Interviewer: The target is the transcriptional repressor NrdR from Methylibium petroleiphilum.

Target sequence: MRCPFCGHEDTQVAETRESDEGDVIRRRRRCPSCDKRFTTYERAELAMPAIVKKDGSRSEFDRSKIRASMMLALRKRPVSIDQVEAALGRIEEKMLATAANEVPSAKIGEMVMRELKKLDKVAYVRFASVYRSFEGVDEFSRLIKDI

Starting minibinder: GNIIEELQEEMEAILKAYKENRAKNKPIIEKVLEEYEEKDDEEIIEILEDALEFLEDYDNESEKYEDFDWR

Computed backbone of the complex, before any changes:
């Protein structure tokens, strides 16, 4: 690991400790070039899968964009911010559980629709009307029968 | 051609495609609304009418957050 003080590339680990929960590794490092010491922490980086659209384009998972779309659909509806945050947490858990590096954007839309359906029927239909591409009347009718 | 004009034209085509998709959904929703009006299902009628209003507002006001009372 590079020294943050002088840029020497090979700093040495003098000590390693795990946290009590086992989720963080703390290391004390020394630079052999400038003799300064510093501490590093290692923890799992839980990267969300990339989102792949129909045209093959890719984007990063963006929690704030999903929240904004849900909040727009929930405008003037009796649903609290805490309920929205909990729904976003459940979507994130499902994204991580897929064990895939990529998730189709259509699958994200389905996850959001499932959460909105539990939160508010009006918001669910609003979201579907804007964001889902319906093949025809029959597909939309089936959605309405299930609310 | 002009690179700036090409990028602007490409952006306009993307925005047009998104608007065309929403415009496709509107007559579908209207037709289903007619079916439920015949059934006199008041709850569903209200939900569908709200969705049509939301869709209209989305096309006209989506970039304006003045109606967003989340602050």
């Amino acid at each position: 690991m590079r020294c943050p003080f002088c840029g020497h590339e090979d700093t040495q680990v003098a000590e390693t400790r795990e946290s009590d929960e086992g989720d963080v590794i703390r290391r004390r490092r020394r630079c052999p070039s400038c003799d300064k010491r510093f501490t590093t922490y290692e923890r799992a980086e839980l990267a969300m899968p990339a989102i792949v659209k129909k045209d093959g384009s890719r984007s990063e998972f963006d929690r704030s964009k999903i929240r904004a779309s849900m909040m727009l659909a929930l405008r003037k509806r009796p649903v609290s911010i805490d309920q929205v945050e909990a729904a976003l947490g459940r979507i994130e858990e499902k994204m991580l559980a897929t064990a895939a590096n990529e998730v189709p954007s259509a699958k994200i839309g389905e996850m959001v629709m499932r959460e909105l359906k539990k939160l508010d029927k009006v918001a669910y239909v609003r979201f579907a009307s804007v964001y889902r591409s319906f093949e025809g009347v029959d597909e939309f009718s089936r959605l309405i029968k299930d609310i | 051609g002009n690179i700036i004009e090409e990028l602007q034209e490409e952006m306009e085509a993307i925005l047009k495609a998104y608007k065309e998709n929403r415009a496709k959904n509107k007559p579908i929703i209207e037709k289903v609304l007619e079916e439920y009006e015949e059934k006199d299902d008041e709850e569903i009628i209200e939900i569908l009418e709200d969705a049509l209003e939301f869709l209209e507002d989305y096309d006209n006001e989506s970039e304006k957050y003045e109606d967003f009372d989340w602050r």

Designer: All structures here are computer models, and every effect on binding is predicted from them rather than measured.

Interviewer: The first trial changes the binder's Asn21 to Ser, Ile47 to Leu and Leu48 to Glu. What happens?

Designer: It scores far below the starting design. Originally, Asn21 in helix 1 hydrogen-bonds to target Ser133, while Ile47 and Leu48 in helix 2 cover target Val125, Phe140, Ile144 and Ile147. The variant has no reliable placement. Burying glutamate is a plausible cause, though the mutations aren't separated.

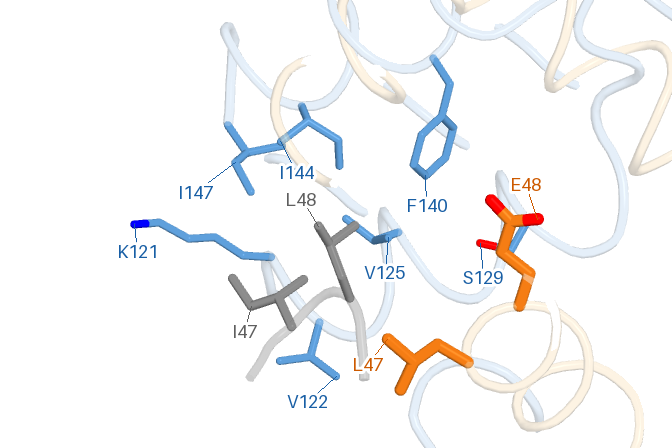
Ile47 to Leu and Leu48 to Glu on the earlier pose, with old side chains gray, new ones orange, and target residues including Val125, Phe140 and Ile144 blue. Dashes in these pictures mark polar contacts in a single prediction; some don't hold up in repeat predictions, and the text doesn't count them.

Interviewer: What about Ser62 to Val, in helix 2?

Designer: Predicted affinity increases, making this the incumbent. Serine has no stable partner, whereas valine grazes target Leu72. Binder Tyr18 gains packing against target Val130, and salt bridges form to target Glu135 and Arg75, so the benefit may be indirect.

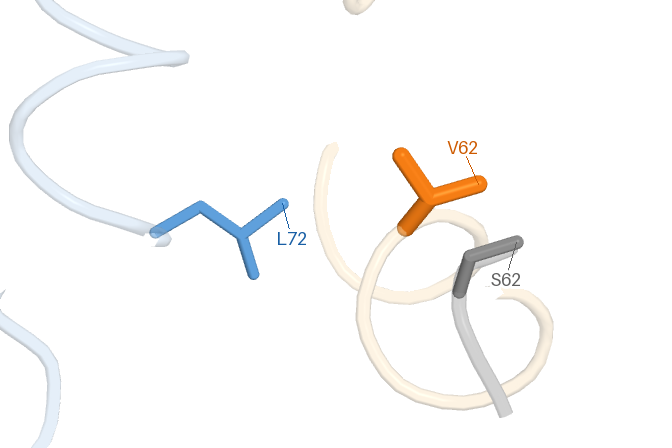
Ser62 to Val beside target Leu72.

Interviewer: And Asn25 to Ala, in helix 1?

Designer: Predicted affinity decreases sharply. Asparagine's amide hydrogen-bonds to the target backbone at Ser129, Arg132 and Phe134. Alanine's methyl cannot do that and only brushes Ser129, which probably explains the loss.

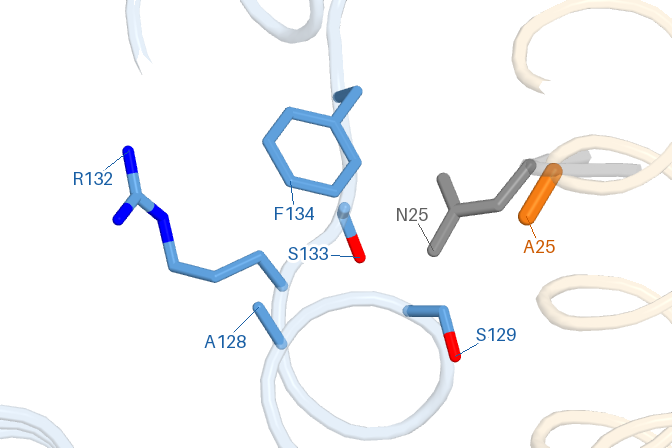
Asn25 to Ala with target Ser129, Arg132 and Phe134.

Interviewer: How does Asn25 to Phe compare?

Designer: It also scores far below the incumbent, with no dependable pose. Small and large nonpolar replacements both lose, suggesting that this site needs the hydrogen bonds.

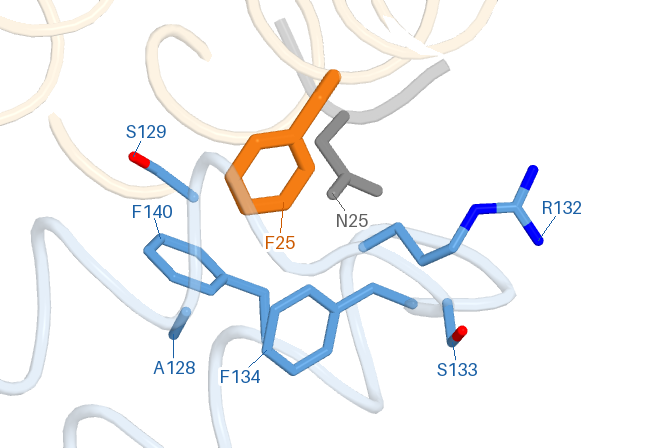
Asn25 to Phe with target Ser129, Phe134 and Phe140.

Interviewer: Next are Glu10 to Tyr, Ile29 to Leu and Lys64 to Tyr.

Designer: Together they score far below the incumbent. Position 10 loses its salt bridge to target Lys53, and position 64 its faint contact with target Arg75. Leu29 still meets target Ser129 and Phe140, but binder Asn25 stops packing against target Phe134. Any of these could contribute.

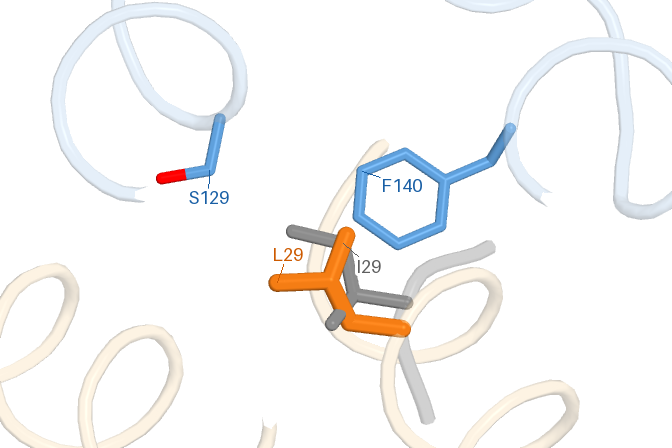
Ile29 to Leu beside target Ser129 and Phe140.

Interviewer: What of Ile29 to Val, Phe54 to Gln and Leu55 to Tyr?

Designer: Predicted affinity decreases greatly. The Phe54 ring in helix 2 spans target Leu72, Ala73, Arg126 and Val130, while glutamine keeps only Arg126. Val29 loses target Ser129, although Tyr55 hydrogen-bonds to that residue's backbone. Lost packing may outweigh the new bond.

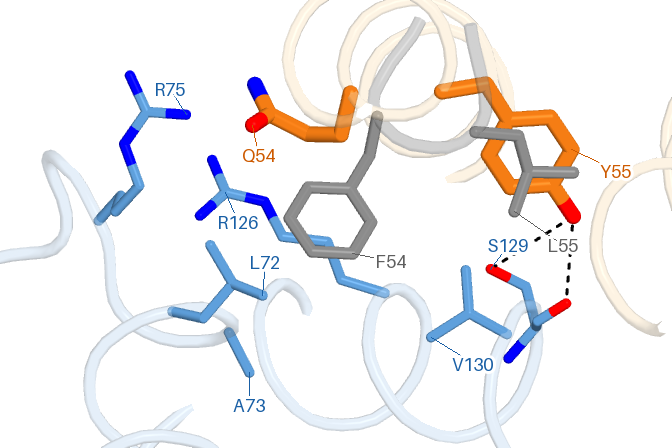
Phe54 to Gln and Leu55 to Tyr with target Arg126, Ser129 and Val130.

Interviewer: And Leu48 to Gly, Lys64 to Gln and Arg71 to Lys?

Designer: That scores below the incumbent. Glycine gives up leucine's packing against target Phe140 and Ile144 and tends to destabilize helices, making it the likeliest cause. Position 64 still skims target Arg75, and terminal position 71 stays unengaged.

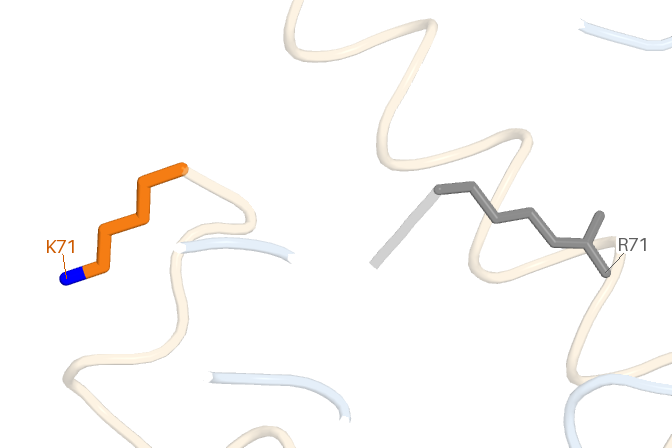
Arg71 to Lys, with the old binder overlaid on the new pose.

Interviewer: What does Asp69 to Tyr do?

Designer: Predicted affinity decreases. Neither residue, late in helix 2, holds a target contact, so the contacts don't explain it.

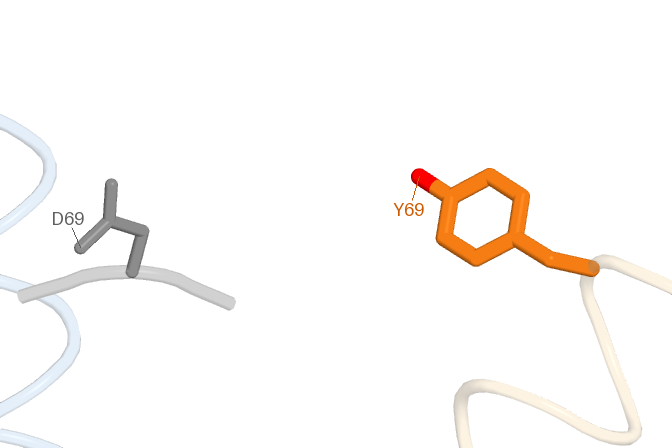
Asp69 to Tyr, with the old binder overlaid on the new pose.

Interviewer: How about Ile28 to Gln, Leu48 to Trp and Phe54 to Gln?

Designer: The variant scores far below the incumbent and cannot be placed with confidence. Ile28 in helix 1 normally nestles against target Phe134, Gly136, Val137 and Phe140. Two hydrophobic side chains turn polar while a third grows, which may spoil the fit in several places.

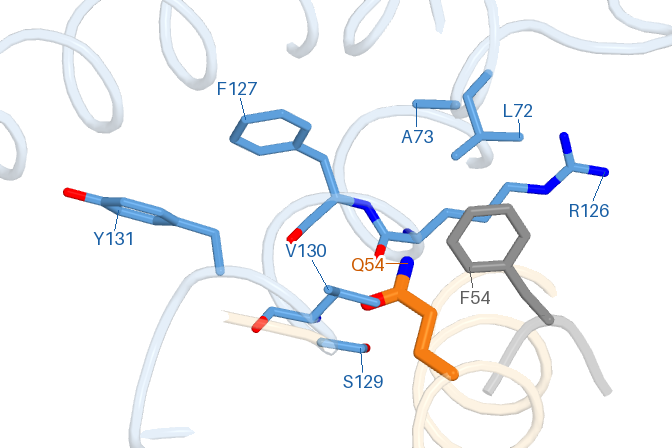
Phe54 to Gln on the earlier pose, with target Leu72, Arg126 and Val130.

Interviewer: Then Phe54 to Tyr, Leu55 to Ile and Glu61 to Leu?

Designer: This scores above the incumbent, and all three carry forward. Tyr54 keeps target Ala73, Arg126 and Val130 but loses Leu72. Ile55 keeps target Ser129 but loses Val130. Leu61 lies against target Arg75 without glutamate's salt bridge. These contacts don't explain the gain, and no single mutation can take credit.

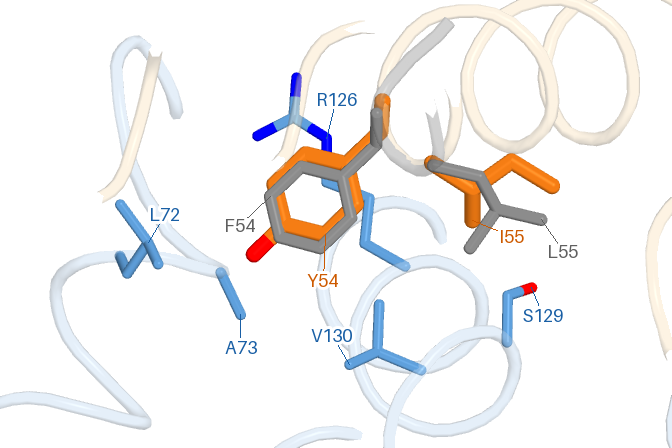
Phe54 to Tyr and Leu55 to Ile with target Ala73, Arg126, Ser129 and Val130.

Interviewer: In helix 1, what about Tyr18 to Val, Val32 to Leu and Tyr36 to Ala?

Designer: Predicted affinity decreases steeply. Val18 retains target Val130 and Tyr131, and Leu32 extends from target Phe140 to Val137 and Ser141, but Ala36 loses target Ile144. Binder Asn25 and Leu48 also lose packing, so the helices may sit less snugly.

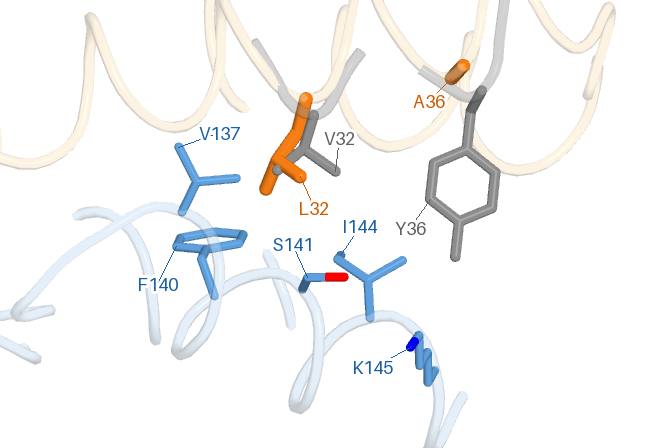
Val32 to Leu and Tyr36 to Ala with target Val137, Phe140 and Ile144.

Interviewer: And Asp67 to Ala, in helix 2?

Designer: It scores far below the incumbent. Aspartate has no lasting contact, while alanine meets target Ala68 and Ser69. However, binder Tyr18 leaves target Val130 and Tyr131, and binder Asn21 loses its hydrogen bond to the Tyr131 backbone. The new contact may come at helix 1's expense.

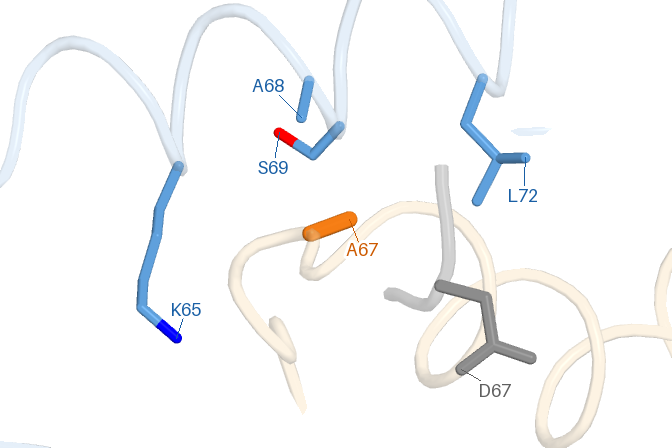
Asp67 to Ala near target Ala68 and Ser69, with the old binder overlaid on the new pose.

Interviewer: What follows from Phe68 to Val?

Designer: Predicted affinity is essentially unchanged, and the incumbent stays. Neither side chain engages the target consistently.

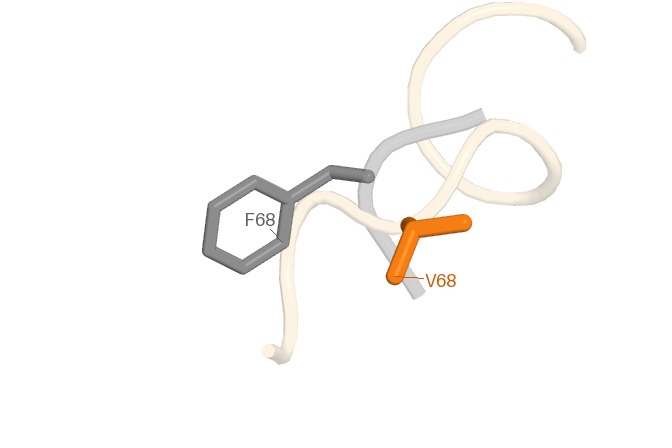
Phe68 to Val on the binder.

Interviewer: And Asp69 to Ser?

Designer: It scores about level with the incumbent and isn't kept. Serine adds only a glancing contact with target Ala68.

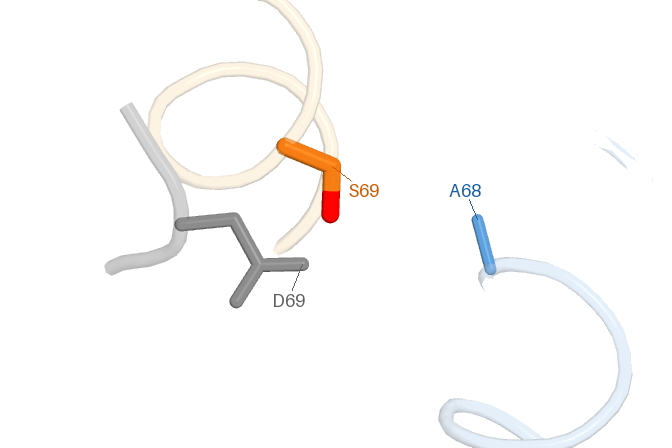
Asp69 to Ser beside target Ala68.

Interviewer: How does Lys24 to Tyr fare, in helix 1?

Designer: It scores below the incumbent. Lysine hydrogen-bonds to target Ser133 and pairs with Glu135. Uncharged tyrosine merely brushes that loop, so the lost polar contacts probably matter.

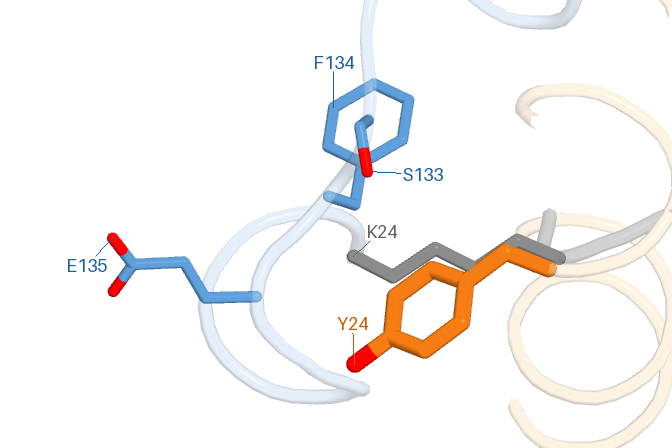
Lys24 to Tyr with target Ser133, Phe134 and Glu135.

Interviewer: What about Glu37 to Ile, Tyr54 to Phe and Lys64 to Asp?

Designer: Predicted affinity holds roughly steady, so the incumbent remains. Phe54 regains target Leu72, Asp64 removes a positive charge near target Arg75, and position 37 makes no contact either way. Either ring seems acceptable at 54, though effects could cancel.

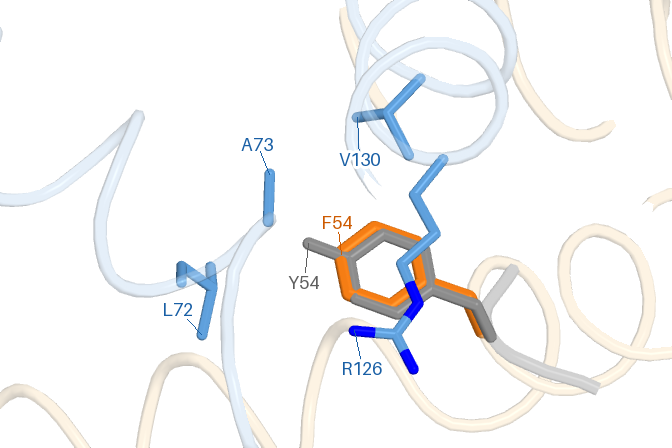
Tyr54 to Phe with target Leu72, Ala73, Arg126 and Val130.

Interviewer: And Ile29 to Leu, Tyr36 to Asp and Tyr58 to His?

Designer: Predicted affinity decreases sharply, and no trustworthy pose emerges. In the incumbent, Ile29 meets target Phe140, Tyr36 meets target Ile144, and Tyr58 covers target Leu72 and Val130. Aspartate and histidine may be too polar for these surfaces.

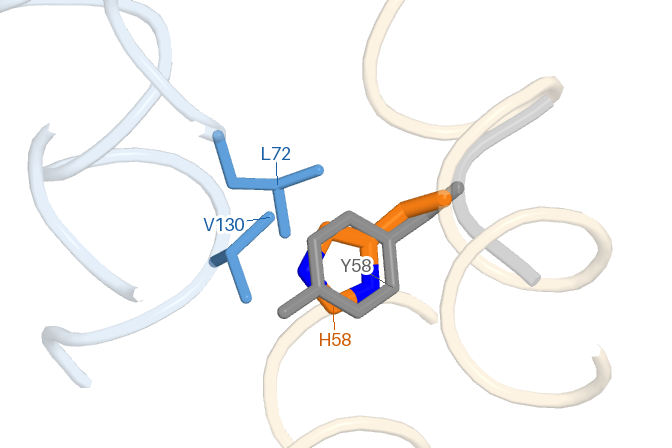
Tyr58 to His with target Leu72 and Val130.

Interviewer: How about Lys24 to Arg, Glu43 to Tyr and Tyr54 to Glu?

Designer: That trial scores below the incumbent. Arg24 hydrogen-bonds to target Ser133 and Phe134 but loses the Glu135 salt bridge, and Tyr43 forfeits the one to target Lys121. Glu54 pairs with target Arg75 while giving up Ala73 and Val130. The new pairing apparently doesn't repay the losses.

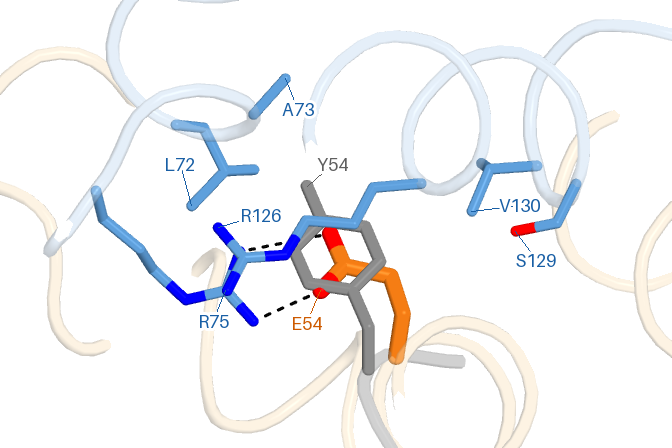
Tyr54 to Glu with target Ala73, Arg75, Arg126 and Val130.

Interviewer: Which design is best overall?

Designer: The one carrying Ser62 to Val, Phe54 to Tyr, Leu55 to Ile and Glu61 to Leu, which scores far above the start.

Final sequence: GNIIEELQEEMEAILKAYKENRAKNKPIIEKVLEEYEEKDDEEIIEILEDALEYIEDYDNLVEKYEDFDWR

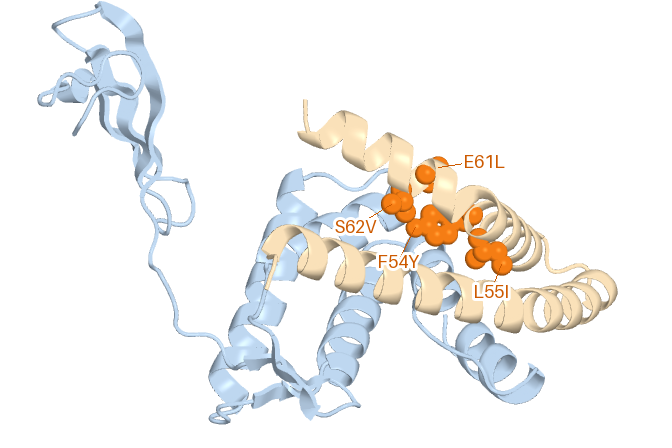
The final complex, with the target pale blue, the binder pale orange and the mutated side chains as orange spheres.

Interviewer: What does this target want from a binder?

Designer: The predictions favor polar partners for the target loop around Ser133: an amide at binder position 25 to bond with its backbone, and lysine at 24 facing target Glu135. Single mutations support both.

They also favor hydrophobic side chains at binder positions 28, 29, 36 and 48 over target Phe140 and Ile144, and aromatic rings at 54 and 58 around target Val130. Glutamates at 10 and 43 supply salt bridges to target lysines. Those preferences come from combined mutations and are less certain.

The predictions disfavor stripping those hydrophobic side chains or making them polar, and gaining peripheral contacts while helix 1 loses its own. Even binder Asp67, with no steady partner on the target, appears worth keeping.